# A nanobody against a putative transcriptional regulator from Bacillota

The starting design was a 126-residue nanobody set against a largely helical face of its target, a putative transcriptional regulator from Bacillota. Every structure and binding effect described here was computed, not measured.

Target sequence: MEELVTNLKAIADANRLKLLALLLNKDYCVKALAKELEISESAVSQHLKKLREAGLVIGIKKGYWVHYSAKDEKLVTLADKLKNLSSFVDHQDNSCCKNQ

Starting nanobody: EVQLVESGGGVVQPGGSLRLSCAASGFPIGSAKMYWYRQAAGIERELIASISTDAGTKYVDSVKGRFTISRDNSENTMYLQMNSLRAEDTGLYYCAKIILTINEEGGLGVLLYVVWGQGTLVTVSS

Computed backbone of the complex, before any changes:
């Protein structure tokens, strides 16, 4: 549950979701991502830092450049956890809600 | 509608070969990263190979050098060539696509899920 909330907080931003969508299909450097999103390289780097700290992307130095990849198994795990959220609900007593 | 249908499974002797197919519909197969998973009885699904939109491939160590993922965009089909098959390769093989959909215009709409095929059974009998 705590890991799920951390991941959801990391993707709760329009630009970070767009970054993930791009990285799901292939690797990119910061400059290419900035071009695709039409925002600054500094802004891309700040968003990538949040995604990396949540374990959703990884940066790999290739010579002079850093290339970013999505962490596919983490995203499949996140998708599965979201699909199964209803399995956490097993409480049927809601008598306090009837006072409203 | 995005759909994936696997085929090409069967029974094969150790050391044998099979080629699996994943027919895609609802999207061009070259427009998305695609995955092969397998599941042995009583075990969670295991990612074994992926192919990116730029044709980059990745494999888990247990299949490197034996399995080759590829695709044919004109047939809208992904393949898994499996050589030097072993008993441990027995299982149900799935292709998969991760869907991440973002609605920018009408409000908050994010959809993250995986489309799986039905699976094709591979049995390596000794």
């Amino acid at each position: 549950m705590e890991e799920l909330v951390t991941n959801l907080k990391a993707i709760a931003d329009a630009n970070r979701l767009k970054l993930l969508a791009l990285l799901l299909n292939k690797d990119y450097c910061v400059k290419a991502l900035a071009k695709e999103l039409e925002i600054s390289e500094s802004a891309v780097s700040q968003h990538l830092k949040k995604l990396r700290e949540a374990g959703l992307v990884i940066g790999i130095k290739k010579g002079y450049w850093v290339h970013y990849s999505a962490k596919d198994e983490k995203l499949v795990t996140l998708a599965d956890k979201l699909k199964n959220l209803s399995s956490f609900v097993d409480h049927q007593d809601n008598s306090c809600c009837k006072n409203q | 509608e995005v759909q994936l249908v696997e085929s090409g499974g069967g029974v094969v002797q150790p050391g044998g070969s099979l080629r699996l197919s994943c027919a895609a519909s609802g999207f061009p197969i070259g427009s998305a990263k695609m995955y092969w998973y397998r599941q042995a009885a009583g075990i969670e699904r295991e990612l074994i190979a992926s192919i990116s939109t730029d044709a980059g491939t990745k494999y888990v160590d247990s299949v490197k050098g034996r399995f080759t993922i590829s695709r044919d965009n004109s047939e809208n089909t992904m393949y898994l060539q499996m050589n030097s098959l072993r008993a441990e390769d027995t299982g149900l093989y799935y292709c998969a696509k991760i869907i991440l959909t973002i609605n920018e215009e009408g409000g908050l709409g994010v959809l993250l899920y995986v489309v799986w095929g039905q699976g094709t059974l591979v049995t390596v009998s000794s």

Residues are numbered sequentially along each chain, not by an antibody scheme. The binder's CDR3 loop laid nonpolar side chains across two target helical stretches, Leu17 to Leu24 and Val76 to Ala79. CDR1 met the target's Asp72, CDR2 lay against its Asn25 and Lys26, and the framework reached its Glu73. Each mutant carried one swap and was compared with the parent, the best design up to that point.

## The CDR3 and CDR2 contacts

I102L changed the binder's Ile102, which rested against target Leu17 and Lys18. For binding to the target, the swap was predicted to be about neutral, and it was not kept. Leucine touched the same residues, suggesting that this spot accepted either branching pattern.

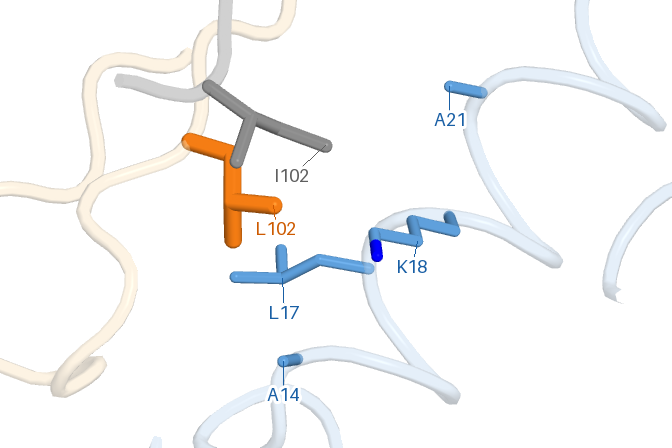
I102L beside target Ala14, Leu17, Lys18 and Ala21, with the old side chain gray, the new one orange and target residues blue. Only one of the repeated predictions is pictured each time, with dashes for its possible hydrogen bonds; the discussion ignores those that don't recur across predictions.

D54W replaced Asp54 of CDR2, which lay against target Lys26. Once it was introduced, the modelled interaction weakened sharply, and the parent stayed. The mutant could not be placed reliably, though a small acid plausibly suited the neighboring lysine better than a bulky ring did.

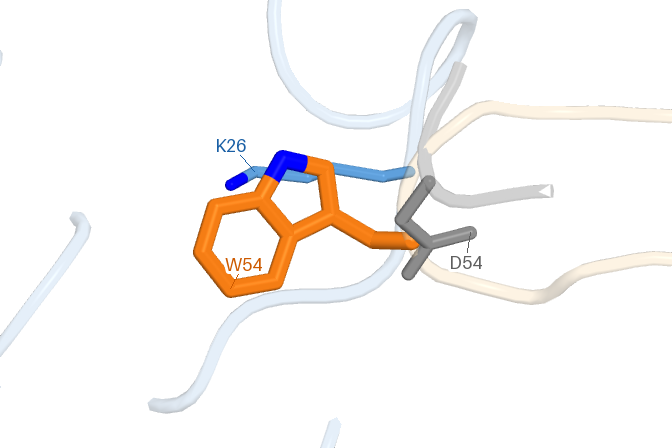
D54W laid onto the parent's pose, beside target Lys26.

## CDR1 and the charged contacts

K33L altered the binder's Lys33, which touched target Asp72 and formed a salt bridge with it. Given this swap, binding was expected to be greatly diminished, so lysine remained. No dependable pose emerged, but leucine cannot pair with a carboxylate, a likely source of the loss.

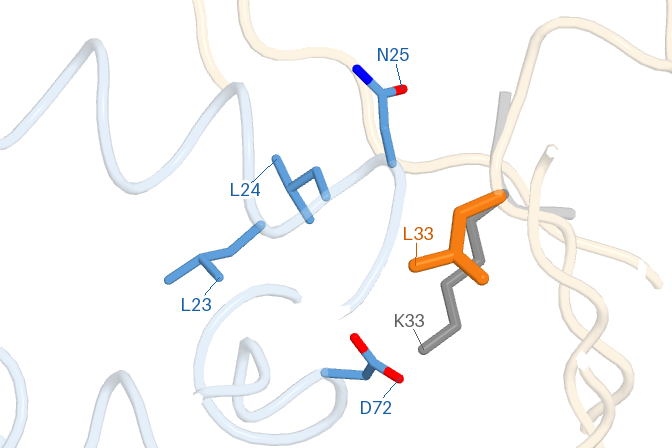
K33L with target Leu23, Leu24, Asn25 and Asp72.

K33H offered target Asp72 a histidine in place of the same lysine. Predicted affinity fell far below the parent's, and the swap was dropped. The pose was again uncertain. Histidine is shorter and mostly uncharged at neutral pH, so it probably made a poor substitute in the ion pair.

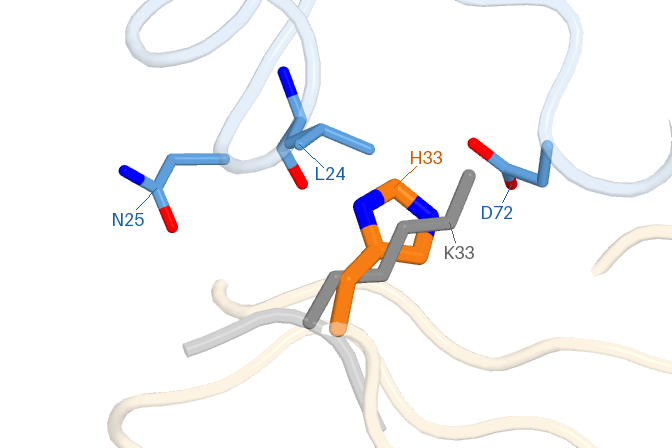
K33H with target Leu24, Asn25 and Asp72.

Y35W enlarged the binder's Tyr35, which leaned on target Asp72 and hydrogen-bonded to it. I read the prediction as a loss for binding, and the parent stood. Tryptophan kept both kinds of contact, so these did not explain the result; its bulk may have been unwelcome.

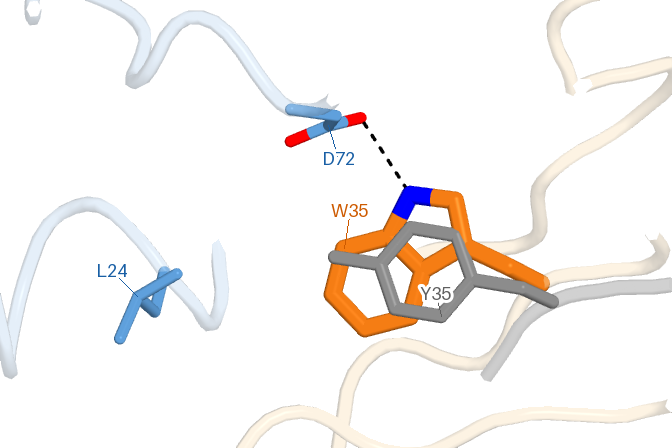
Y35W near target Leu24 and Asp72.

E104L removed the charge from Glu104 in CDR3, which touched target Lys18 and formed a salt bridge with it. The swap likely left modelled complex formation unaffected and was not retained. Leucine found no lasting contact, suggesting that the bridge had added little, as is common for ion pairs exposed to water.

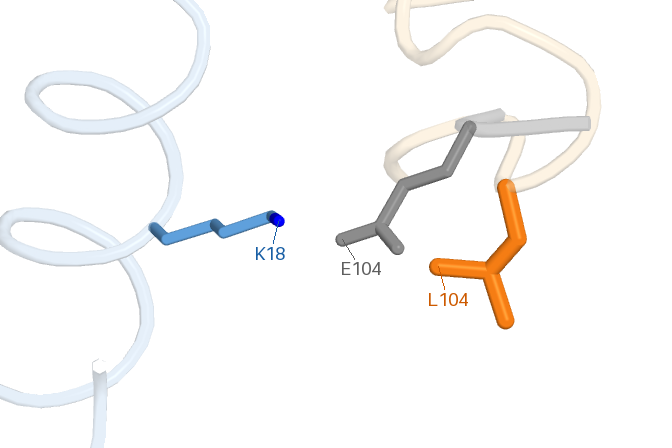
E104L near target Lys18.

Y35E put an acid in place of the binder's Tyr35, the hydrogen-bond partner of target Asp72. For binding, it was predicted to be beneficial, and this mutant became the parent. Glu35 sat against Asp72, a meeting of like charges that would ordinarily repel and does not explain the gain. However, the binder's Ile98 now reached Asp72 too, so removing the ring may have allowed a closer fit. The binder's Lys33 also touched target Asn25, but it had done so in mutants that brought no improvement.

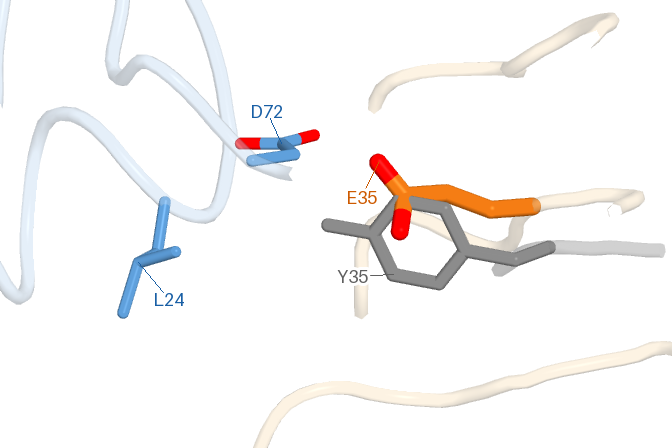
Y35E near target Leu24 and Asp72.

## The helical face and neighboring Asp72

L112F changed Leu112 of CDR3, which in this parent contacted target Leu78, Ala79 and Leu82. Once phenylalanine was introduced, the computed interaction strengthened, and the swap was carried forward with Y35E. The ring kept those neighbors and added Leu75, probably filling the hydrophobic patch more completely.

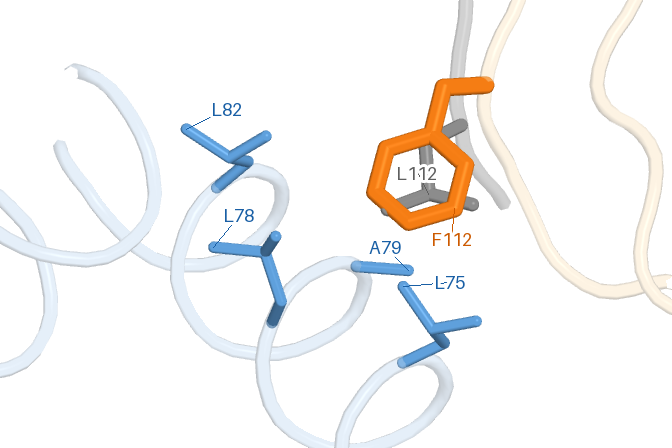
L112F among target Leu75, Leu78, Ala79 and Leu82.

E35Y restored tyrosine where the binder's Glu35 lay against target Asp72. Given this reversal, binding was expected to be diminished, and glutamate stayed. The hydrogen bond returned, but the binder's Ile98 lost its contact with Asp72, supporting the idea that fit mattered more here than that bond.

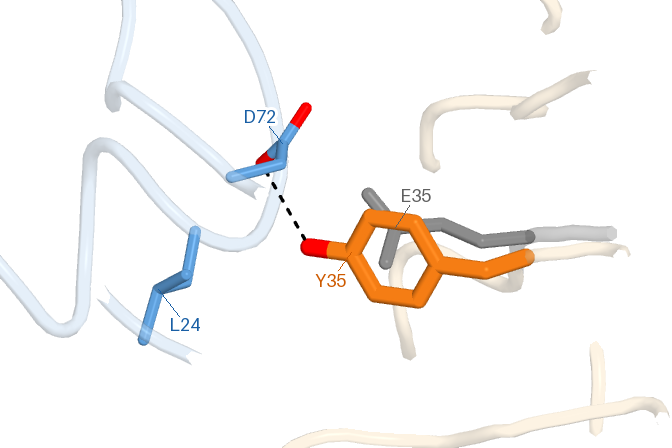
E35Y near target Leu24 and Asp72.

L100R placed a charge at Leu100 of CDR3, which nestled against target Leu20, Ala21 and Leu24. Predicted affinity decreased steeply relative to the parent, which was retained. The mutant had no trustworthy pose. These nonpolar neighbors presumably offered nothing to repay the cost of stripping water from arginine.

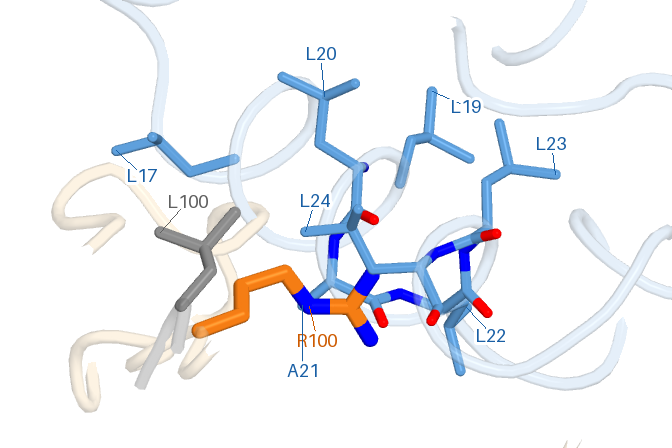
L100R laid onto the parent's pose, with target residues including Leu20, Ala21 and Leu24.

K33H was then tried in the current parent, where the binder's Lys33 touched target Leu24 and Asn25 and paired with Asp72. I take the computed result as a loss for binding, plain this time rather than large, and lysine was kept. Histidine touched Leu24 and hydrogen-bonded to its backbone and to Asp72, but these bonds apparently could not replace a full positive charge.

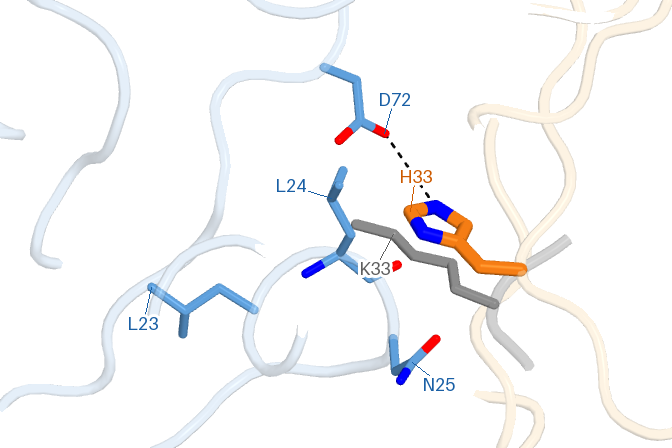
K33H with target Leu23, Leu24, Asn25 and Asp72.

## The rim at Asn25 and the span of CDR3

A32G removed the methyl group from Ala32 of CDR1, which only grazed target Asn25. By the prediction, it likely favored complex formation, and the mutant became the parent. Glycine made equally scant contact, leaving the gain unexplained. Extra room or backbone freedom may have helped the loop settle.

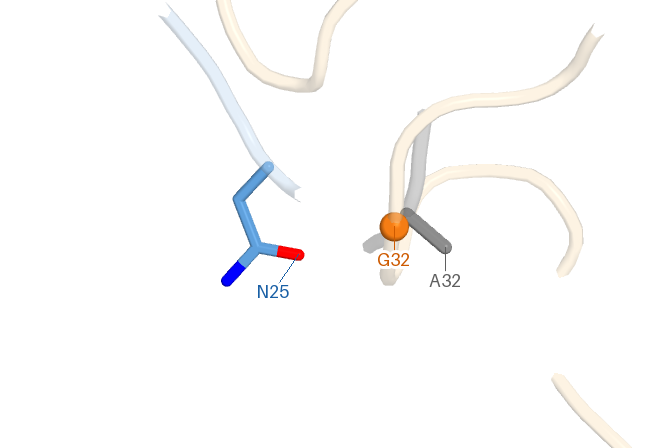
A32G beside target Asn25.

F112V shrank the binder's Phe112, which spanned target Leu75, Leu78, Ala79 and Leu82. For binding, it was predicted to be strongly detrimental, and phenylalanine remained. Valine reached only Ala79 and Leu82. The binder's Val110 gained contacts with target Ile11 and Leu17, while its Ile102 and Glu104 let go of target Lys18. Phenylalanine had now beaten both leucine and valine, suggesting that this patch rewarded nonpolar bulk.

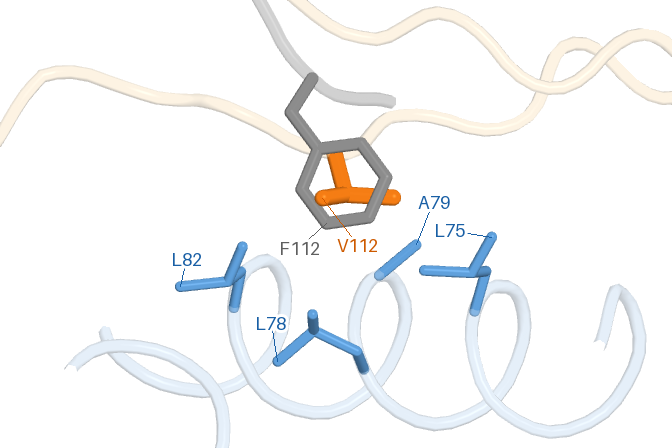
F112V among target Leu75, Leu78, Ala79 and Leu82.

L108F enlarged Leu108 of CDR3, which just brushed target Leu17. Once it was introduced, the modelled interaction persisted about unaltered, and the swap was left behind. The ring lay on target Ala14 and Leu17, but the added contact may have been too peripheral to matter.

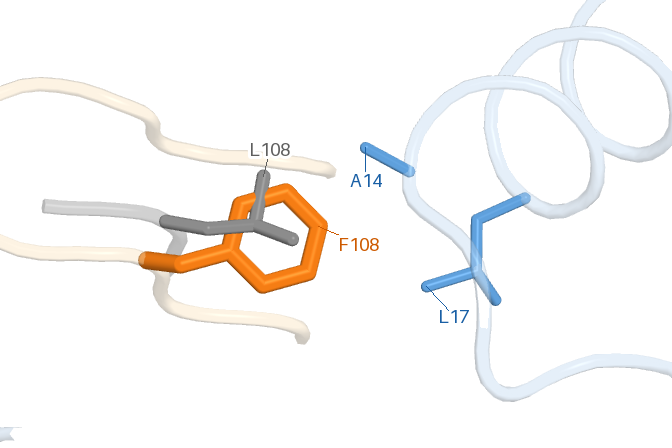
L108F beside target Ala14 and Leu17.

G32T added a branched side chain at the binder's Gly32, which scarcely met target Asn25. Given threonine, binding was expected to be diminished, so glycine stayed. A hydrogen bond to Asn25 formed, but crowding or a stiffer backbone perhaps outweighed it, consistent with glycine also outdoing alanine.

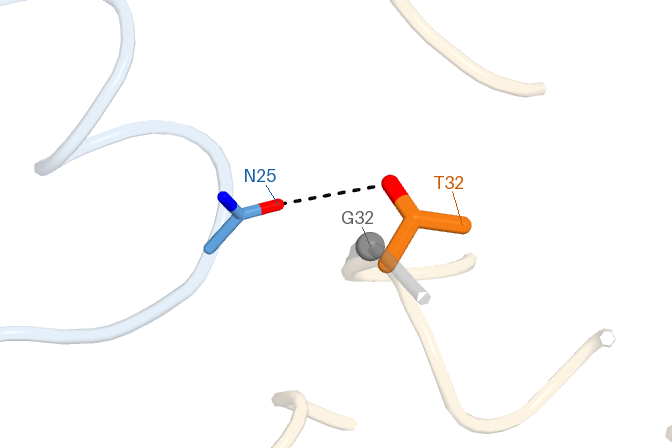
G32T beside target Asn25.

I102R replaced the binder's Ile102, still resting on target Leu17 and Lys18. Predicted affinity dropped far below the parent's, and the swap was discarded. Arginine held no stable contact, and the binder's Glu104 lost its bridge to Lys18. In CDR2, Thr53 lost a hydrogen bond to the backbone of target Asn25, and Asp54 parted from target Lys26. Since leucine had been tolerated, lost nonpolar packing and repulsion from Lys18 were plausible causes.

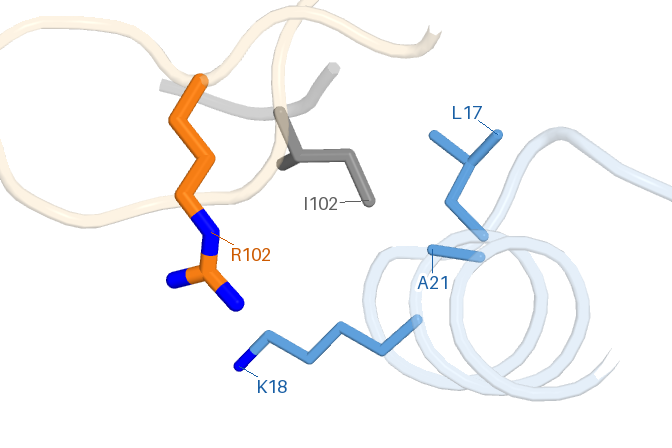
I102R with target Leu17, Lys18 and Ala21.

## The interface as a whole

The best design combined A32G, Y35E and L112F. It had a confidently modelled interface and was predicted to bind far better than the starting nanobody.

Final nanobody: EVQLVESGGGVVQPGGSLRLSCAASGFPIGSGKMEWYRQAAGIERELIASISTDAGTKYVDSVKGRFTISRDNSENTMYLQMNSLRAEDTGLYYCAKIILTINEEGGLGVLFYVVWGQGTLVTVSS

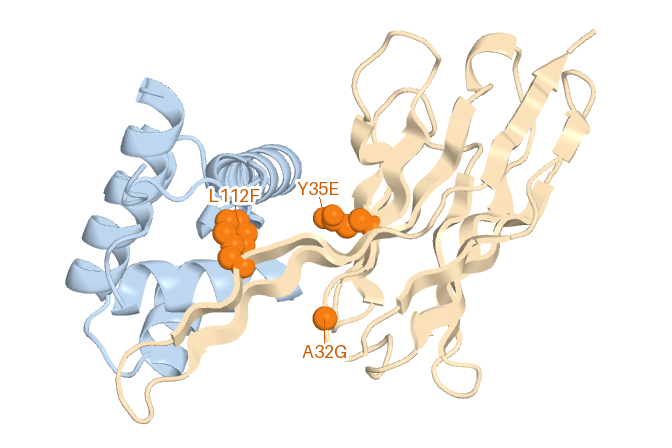
The whole final complex, with the target pale blue, the binder pale orange and side chains that differ from the start as orange spheres.

The predictions favored a binder that covered the target's helices with nonpolar CDR3 side chains: leucine at 100, isoleucine or leucine at 102, and the larger phenylalanine at 112. In CDR1 they favored lysine at 33 to pair with target Asp72, glycine at 32, and glutamate over tyrosine or tryptophan at 35. In CDR2, aspartate at 54 was preferred beside target Lys26. The binder's Thr53, Lys58 and Ile98 also held target Asn25, Asp27 and Leu24, respectively, although no swap tested them.

The predictions argued against arginine at binder positions 100 and 102, tryptophan at 54, threonine at 32, a smaller side chain at 112, and giving up the charge at 33. Positions 104 and 108 tolerated the swaps tried. Overall, they favored a well-filled hydrophobic face and a salt bridge to target Asp72, while an extra hydrogen bond or contact was no guarantee of improvement.